# Designing a nanobody against glutathione S-transferase

The target is glutathione S-transferase from Corynebacterium: MTIYHIARVPDWTDAQREGEYRVSTSGMSLDEVGYIHASTAAQVVPTAERFYQDETVPLCVLAIDESAVQHSGTEIREESGDDGQWYPHIYGPLDPEWVITVHPGEFGTDGRFVW

The starting nanobody, numbered sequentially along its chain: QVQLQESGGGLVQAGGSLRLSCAASGRTDDILLVGWFRQAPGKEREFVAAIMMFFGTTNYADSVKGRFTISRDNAKNTVYLQMNSLKPEDTAVYYCAAHTASSKSLGYGYWGQGTQVTVSS

Predicted starting complex, target first:
């Protein structure tokens, strides 16, 4: 199954060079939050609009192989937000090799996120 | 803008308890993460605990796990740090900080003034 993470392009670029991605929502660090936030495909647009409206750097959406994450021994927890929906959270650093596809993503002039 | 006001610091004997409060005002709906940090004299500021507001999920530094609990009261826009089984090495100035959706700086964009916690043996 595929889960998705909204990333800042510079952070993703650095992770590919360094071999490890350690950023959660809106630039918050894995060390402080405790996990990397992810979502289903249907949750990507609402998540972008909730947390990234003011973002000034380019964004992308990382399509992550959930099975590869779990095979590494990295825990994924389903946790509920204030909206009553459940989100997959990755409790550890993300290996760039777990990413299947990188989608460009951006806000249009109407404030809607497209990916 | 977000303003943060800490309270609850003081002098306490080892083994005792103390509860710190971080009251937020301003654009509090913009807050994503509230953290507690501490800084002892001559040392670098260190992470203590954080709560992710949308999920209510918490994270703790290893040195405080099992002794400290971070929690929130959304009705009062307040985050608490309950500190139990206090040790002299917990002596520090404690700061609360907030990461907001509109923050343009790395990490936490808003900081409280700090509150002194002193643990005597």
């Amino acid at each position: 199954m595929t889960i998705y993470h909204i990333a800042r392009v510079p952070d993703w670029t650095d992770a590919q060079r360094e071999g490890e991605y350690r950023v959660s929502t809106s630039g918050m660090s894995l060390d402080e939050v405790g996990y990397i936030h992810a979502s289903t495909a249907a949750q990507v647009v609402p998540t972008a609009e909730r947390f990234y409206q003011d973002e000034t750097v380019p964004l992308c959406v990382l399509a992550i192989d959930e099975s590869a994450v779990q095979h590494s021994g990295t825990e994924i927890r389903e946790e509920s937000g204030d909206d009553g929906q459940w989100y997959p959270h990755i409790y550890g650093p993300l290996d760039p090799e777990w990413v299947i596809t990188v989608h460009p993503g951006e806000f249009g002039t109407d404030g809607r996120f497209v990916w | 803008q977000v303003q943060l006001q800490e309270s609850g610091g003081g002098l306490v004997q080892a083994g005792g308890s103390l509860r710190l409060s971080c009251a937020a005002s301003g654009r509090t709906d913009d807050i994503l993460l509230v953290g507690w940090f501490r800084q002892a004299p001559g040392k670098e500021r260190e992470f203590v605990a954080a709560i992710m507001m949308f999920f209510g999920t918490t994270n703790y530094a290893d040195s405080v796990k099992g002794r400290f609990t971070i929690s929130r009261d959304n009705a009062k826009n307040t985050v608490y740090l309950q500190m139990n089984s206090l040790k002299p090495e917990d002596t520090a100035v404690y700061y609360c900080a907030a990461h907001t959706a509109s923050s343009k700086s790395l990490g936490y964009g808003y900081w409280g003034q700090g509150t002194q916690v002193t643990v005597s043996s």

All structures and outcomes here are computed predictions, not experimental measurements.

## Round 1: T57S

Does the binder's Thr57, in CDR2, need its methyl group? The calculation strongly disfavors T57S. Threonine hydrogen-bonds to the target's Tyr35 and packs against it and Glu79, whereas the serine variant cannot be placed confidently. Since serine keeps the hydroxyl, the methyl probably matters for packing or for orienting that bond.

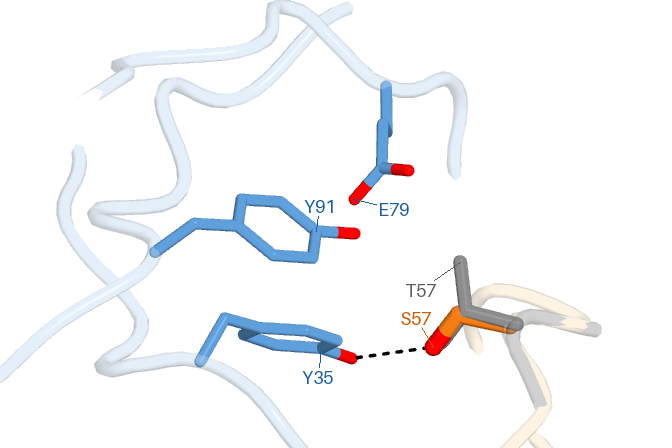
T57S beside target Tyr35, Glu79 and Tyr91, with the old side chain gray, the new one orange and target residues blue. Dashes in these pictures mark polar contacts in a single prediction; a bond that most other predictions lack is treated as absent in the text.

## Round 2: F54D

Can aspartate replace the CDR2 ring at position 54? F54D scores far below the baseline. Phe54 lies against the target's Arg50, Phe51, Gly81, Asp82 and Asp83, and makes a backbone-to-backbone hydrogen bond with Asp82. The variant has no reliable pose. Losing the broad ring is the likely cause, perhaps compounded by placing negative charge near the target's aspartates.

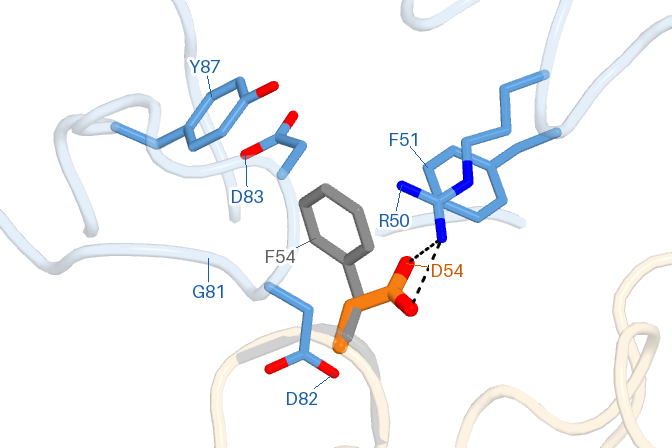
F54D among target Arg50, Phe51, Asp82 and their neighbors.

## Round 3: H99A

What happens when His99 in CDR3 shrinks to alanine? H99A comes out behind in the prediction. Both residues touch the target's Met28, but only histidine hydrogen-bonds to the backbone of target Ser26. That suggests this position contributes a polar bond as well as packing.

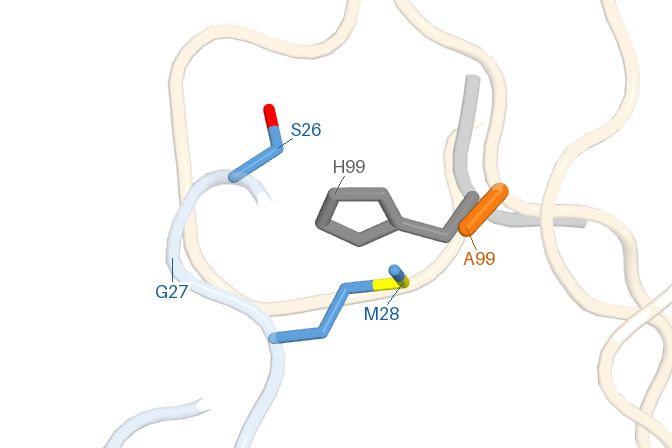
H99A with target Ser26, Gly27 and Met28.

## Round 4: N59W

How does tryptophan fare at CDR2 position 59? N59W falls far below the baseline. Asn59 hydrogen-bonds to the backbone of the target's helical Asp31 and Glu32, and rests against Glu32, Val33 and Gly34. With tryptophan, the binder's placement becomes uncertain. A bulky ring probably cannot reproduce the small amide's close fit to the backbone.

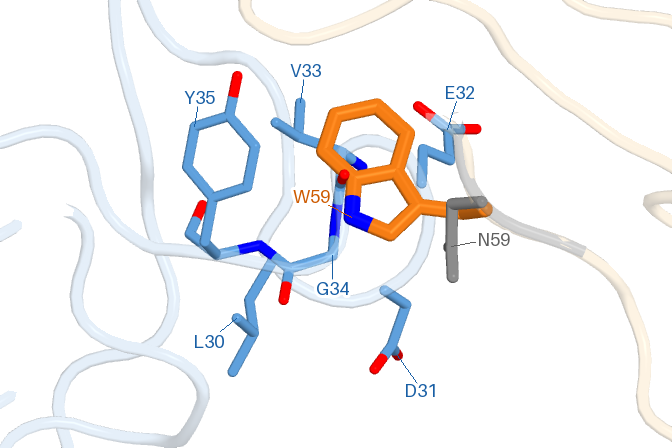
N59W superimposed on the baseline pose, beside target Leu30 through Tyr35.

## Round 5: F55L

Can leucine stand in for Phe55 in CDR2? The calculation strongly disfavors F55L. The phenyl ring nestles among the target's His37, Ser80, Gly81, Tyr87 and His89, while the leucine variant yields no trustworthy pose. Hydrophobicity alone seems insufficient at a site lined with rings and suited to a flat partner.

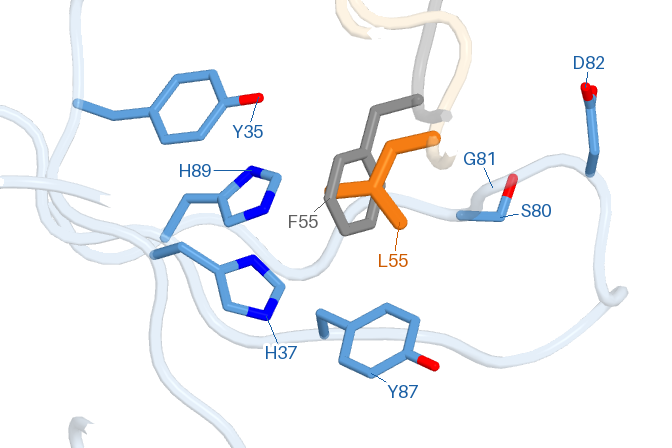
F55L among target His37, Tyr87, His89 and nearby residues.

## Round 6: L106E

What does an acid do at CDR3 position 106? L106E scores above the baseline and is carried forward. Neither residue touches the target consistently. Elsewhere, the binder's His99 gains a hydrogen bond to target Glu32, while binder Phe47 and Asn59 stop packing against Glu32, and binder Leu33 leaves target Val33. The benefit may be indirect, through a shift in the loop.

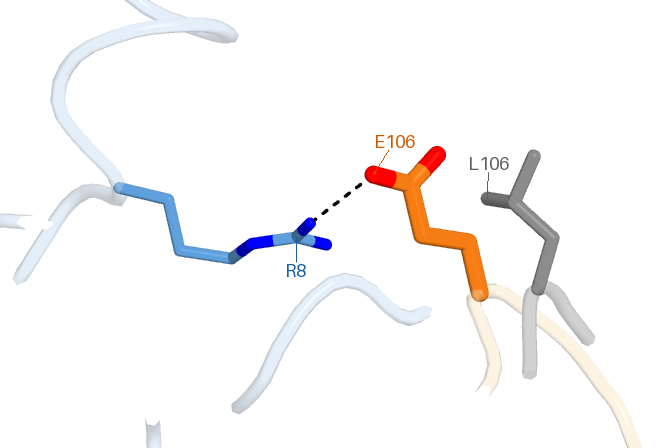
L106E with target Arg8.

## Round 7: F55S

Would a small polar residue suit the binder's position 55? F55S comes out far behind in the prediction, with no dependable pose. Serine offers almost none of the surface that phenylalanine presents to the target's His37, Tyr87 and His89. As with leucine, the missing ring is the likely explanation.

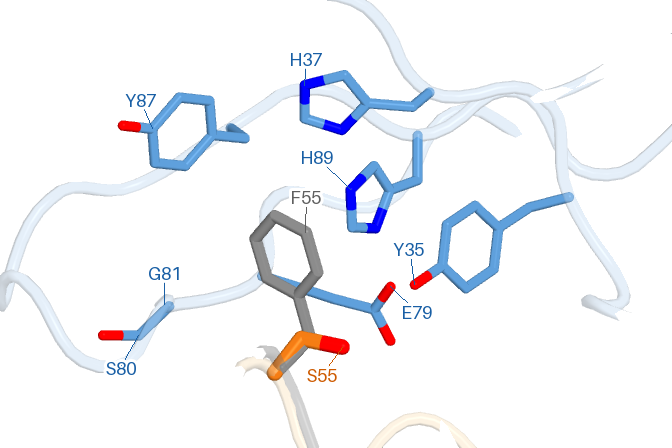
F55S superimposed on the baseline pose, near target His37, Tyr87 and His89.

## Round 8: S105G

What if Ser105 in CDR3 loses its side chain? S105G scores about level with the baseline and is not kept. Serine has no persistent target contact, and glycine only grazes the target's Arg8, Ser26 and Gly27. Glycine allows more backbone conformations, but that brings no evident benefit here.

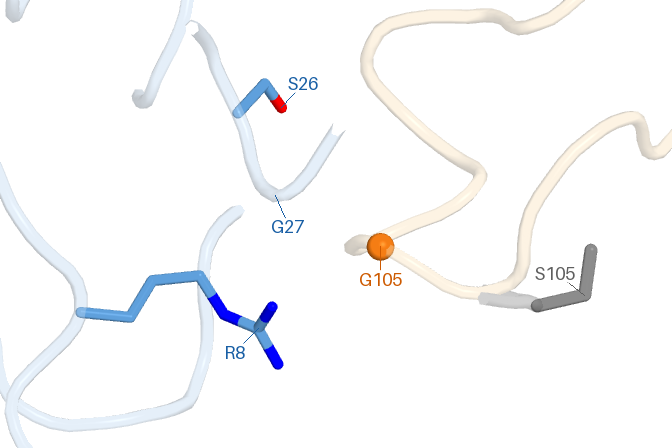
S105G near target Arg8, Ser26 and Gly27, with the earlier binder superimposed on the new pose.

## Round 9: F55R

Can arginine, with its flat charged tip, take over from the binder's Phe55? F55R is heavily disfavored by the calculation. Phenylalanine's packing against the target's His37, Tyr87 and His89 gives way to an uncertain pose. Arginine can stack on rings, but its flexibility and charge probably make it a poor substitute here.

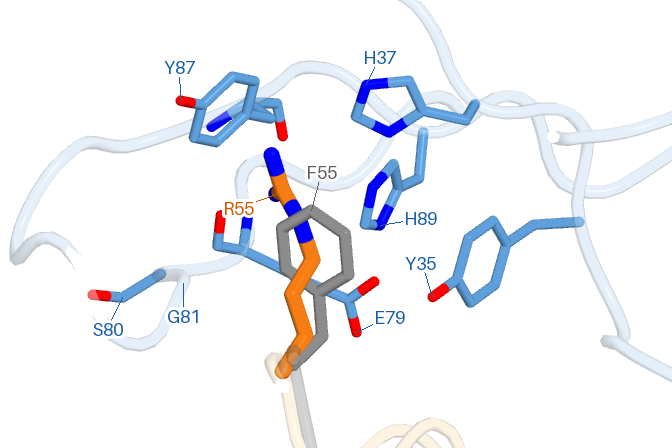
F55R superimposed on the baseline pose, near target His37, Tyr87 and His89.

## Round 10: A101K

How does lysine fare at CDR3 position 101? A101K comes out ahead in the prediction and joins L106E in the baseline. Alanine brushes the target's Phe51 and Asp54, whereas lysine brushes Arg50 and Asp54. A positive charge near Asp54 may help, although such light contacts do not establish the cause.

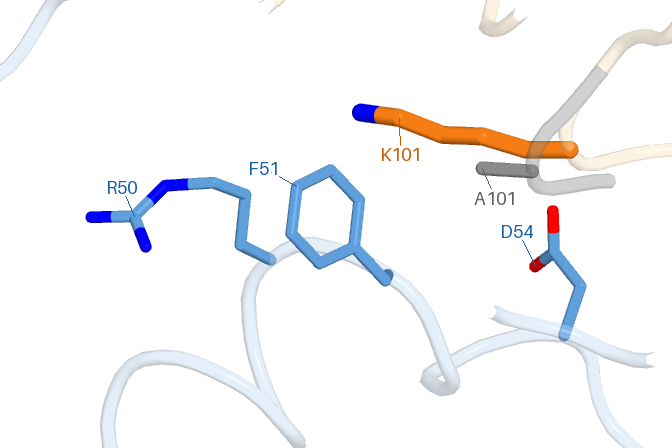
A101K beside target Arg50, Phe51 and Asp54.

## Round 11: L32M

Does it matter whether CDR1 position 32 holds leucine or methionine? The calculation rates L32M about even with the baseline, so leucine stays. Methionine preserves the packing on the target's Met28 and Phe51 and also reaches Thr25 and Ser26. Meanwhile, the binder's Met52 loses contact with Thr25, so the gain and loss may cancel.

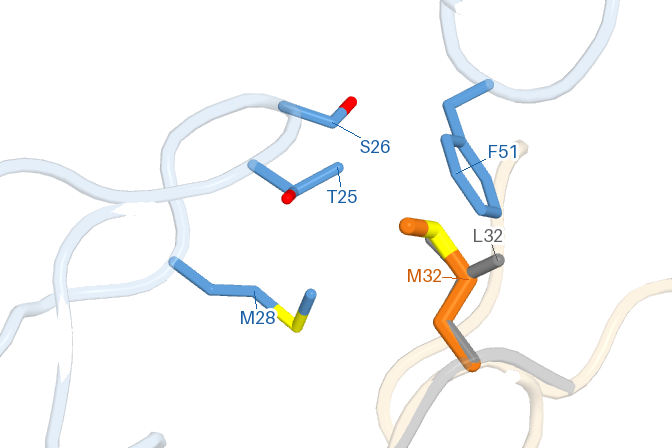
L32M with target Thr25, Ser26, Met28 and Phe51.

## Round 12: T57S

With CDR3 now altered, what does serine do at the binder's position 57? T57S again scores far below the baseline. This time there is a pose to inspect: serine keeps the hydrogen bond and packing with target Tyr35 but loses target Glu79. Binder Met52 also leaves target Thr25. The hydrogen bond alone appears insufficient without the methyl's packing.

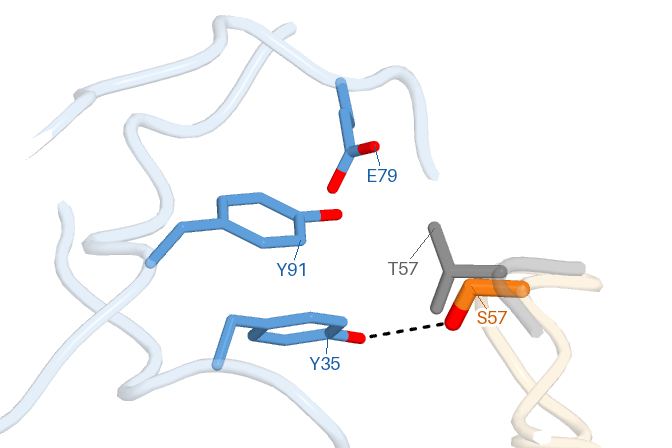
T57S with target Tyr35, Glu79 and Tyr91.

## Round 13: F55R

Does the current baseline respond differently to arginine at position 55? F55R once more comes out far behind in the prediction. The phenyl ring that meets the target's His37, Tyr87 and His89 is gone, and no convincing pose emerges. Lysine at binder position 101 evidently does not compensate.

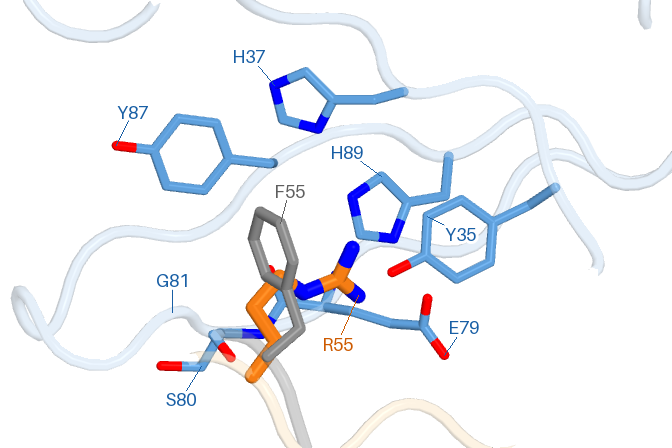
F55R overlaid on the baseline pose, among target His37, Tyr87, His89 and their neighbors.

## Round 14: F54L

Is an uncharged, hydrophobic residue enough at the binder's position 54? The calculation strongly disfavors F54L. Phenylalanine spans from the target's helical Arg50 and Phe51 to Gly81, Asp82 and Asp83, but the leucine variant cannot be positioned reliably. Charge therefore cannot be the common problem at this position. The ring's size and shape are the likelier requirement.

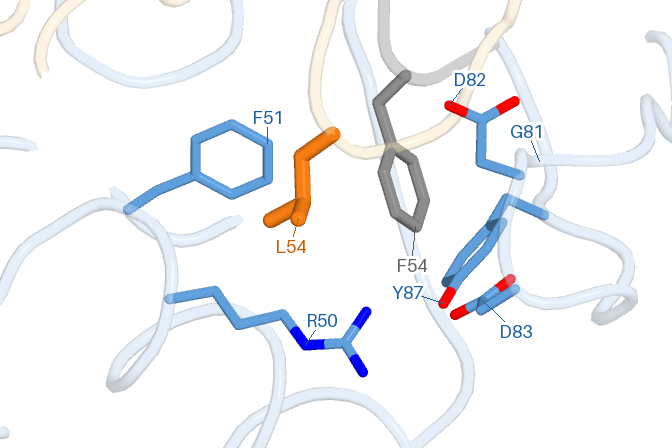
F54L among target Arg50, Phe51, Asp82 and their neighbors.

## Round 15: N59F

What about a ring smaller than tryptophan at the binder's position 59? N59F scores far below the baseline, and its pose is unresolved. Phenylalanine's side chain cannot make asparagine's hydrogen bonds to the backbone of target Asp31 and Glu32. Both aromatic substitutions point toward a compact polar residue, though they do not separate crowding from lost bonding.

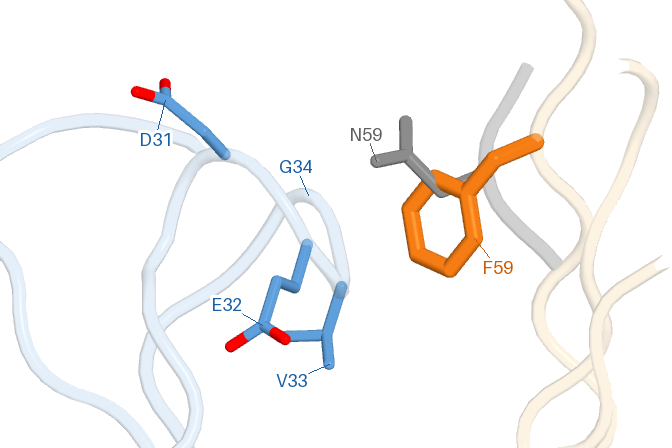
N59F beside target Asp31, Glu32, Val33 and Gly34.

## Round 16: S105G

How does glycine at binder position 105 fare with Lys101 present? S105G is now favored by the calculation and enters the baseline. As before, glycine skims the target's Arg8, Ser26 and Gly27, where serine has no lasting contact. Binder framework Asn74 gains a hydrogen bond to target Asp82, while binder Phe55 loses target Ser80, and binder Asn59 loses target Val33 and Gly34.

Only A101K distinguishes this background from that of round 8. Glycine's flexibility may help the lysine-bearing loop settle, though the contacts do not show how.

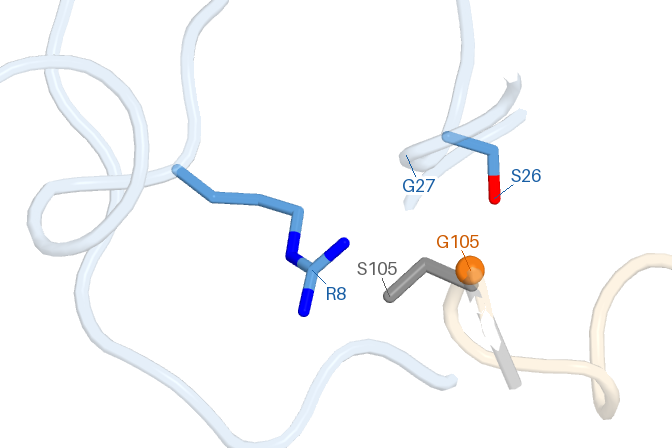
S105G with target Arg8, Ser26 and Gly27.

## Round 17: F55W

What does a larger aromatic do at the binder's position 55? F55W comes out behind in the prediction, though less severely than the earlier substitutions there. Tryptophan retains the target's His37, Gly81 and His89 but trades Tyr87 for Phe51, and binder Phe54 picks up Tyr87. An aromatic ring seems to preserve the pose, with phenylalanine's size fitting better.

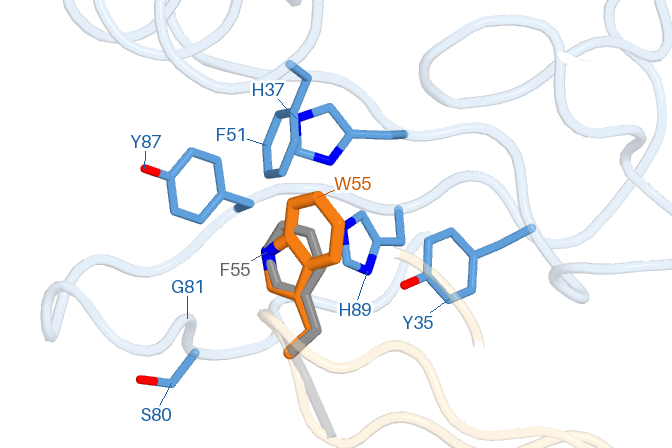
F55W among target His37, Phe51, Tyr87, His89 and nearby residues.

## Round 18: M53S

Can Met53 in CDR2 be shortened to serine? M53S scores below the baseline. Either residue only just reaches the target's Asp82, so direct contact explains little. Elsewhere, binder Asn74 loses its bond to Asp82, and binder Leu33 and Thr57 lose target Glu32 and Glu79, respectively. New packing by binder Phe54, Phe55 and Asn59 does not make up the difference. Methionine may help hold the loop in shape.

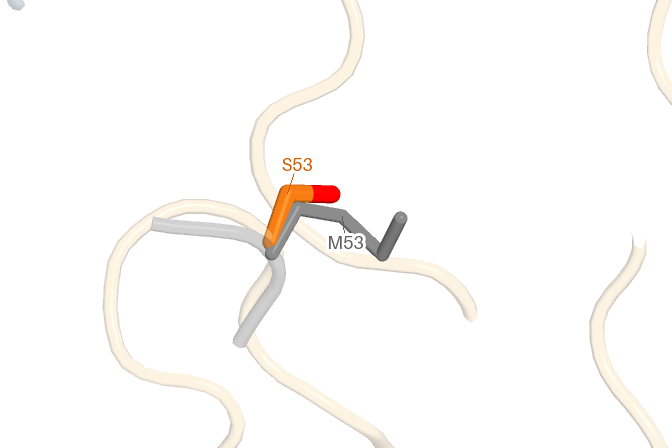
M53S, with no target residue close enough to be drawn.

## Round 19: H99L

Would leucine serve at the binder's position 99? H99L is strongly disfavored by the calculation. Leucine still packs against target Met28 but loses histidine's packing and hydrogen bond with target Glu32, and binder Asn59 loses its bond to that residue's backbone. New contacts, including a salt bridge from binder Lys104 to target Glu55, do not compensate. As with alanine, a hydrogen-bonding side chain seems to be what is missing.

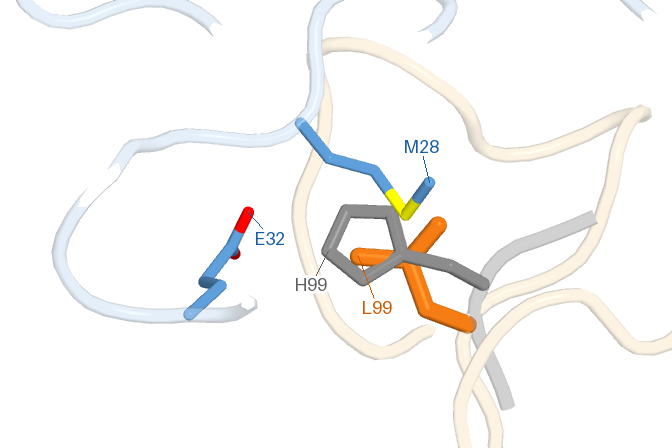
H99L with target Met28 and Glu32.

## The final design

The best design comes from round 16, carries A101K, S105G and L106E, and scores far above the start, with a confidently predicted interface.

Its sequence is: QVQLQESGGGLVQAGGSLRLSCAASGRTDDILLVGWFRQAPGKEREFVAAIMMFFGTTNYADSVKGRFTISRDNAKNTVYLQMNSLKPEDTAVYYCAAHTKSSKGEGYGYWGQGTQVTVSS

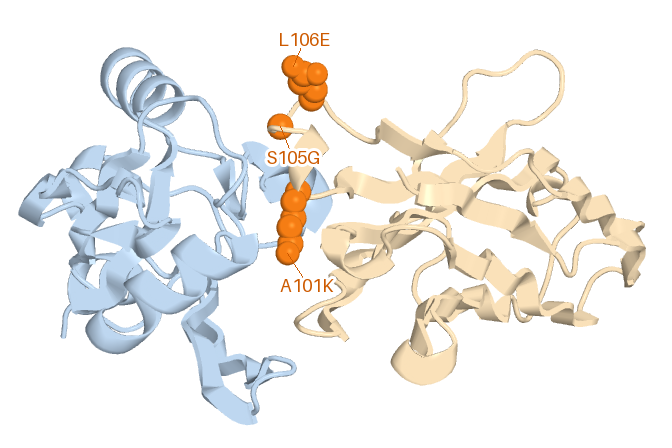
The final complex, with the target pale blue, the binder pale orange and the changed side chains as orange spheres.

## What this target wants from a binder

The predictions favor a CDR2 with phenylalanine at both 54 and 55, the first against target Arg50, Phe51 and the Asp82 loop, the second among target His37, Tyr87 and His89. They favor threonine at 57, offering both a hydroxyl and a methyl, and a compact amide at 59 to bond with the backbone of target Asp31 and Glu32. In CDR3, histidine at 99 combines packing on target Met28 with a hydrogen bond to target Glu32.

Around this core, binder Leu32, Leu33 and Met52 cover target Met28, while framework Arg72 and Asn74 engage target Asp82 through a salt bridge and a hydrogen bond. Of these, only position 32 is tested, and it tolerates methionine.

The predicted gains come from CDR3 positions with little direct contact: glutamate at 106, lysine at 101, which in the final model bonds to the backbone of target Arg50, and glycine at 105 once that lysine is present. The predictions argue against removing either CDR2 phenyl ring, enlarging the one at 55, trimming Met53 or Thr57 to serine, placing an aromatic at 59, or making position 99 nonpolar.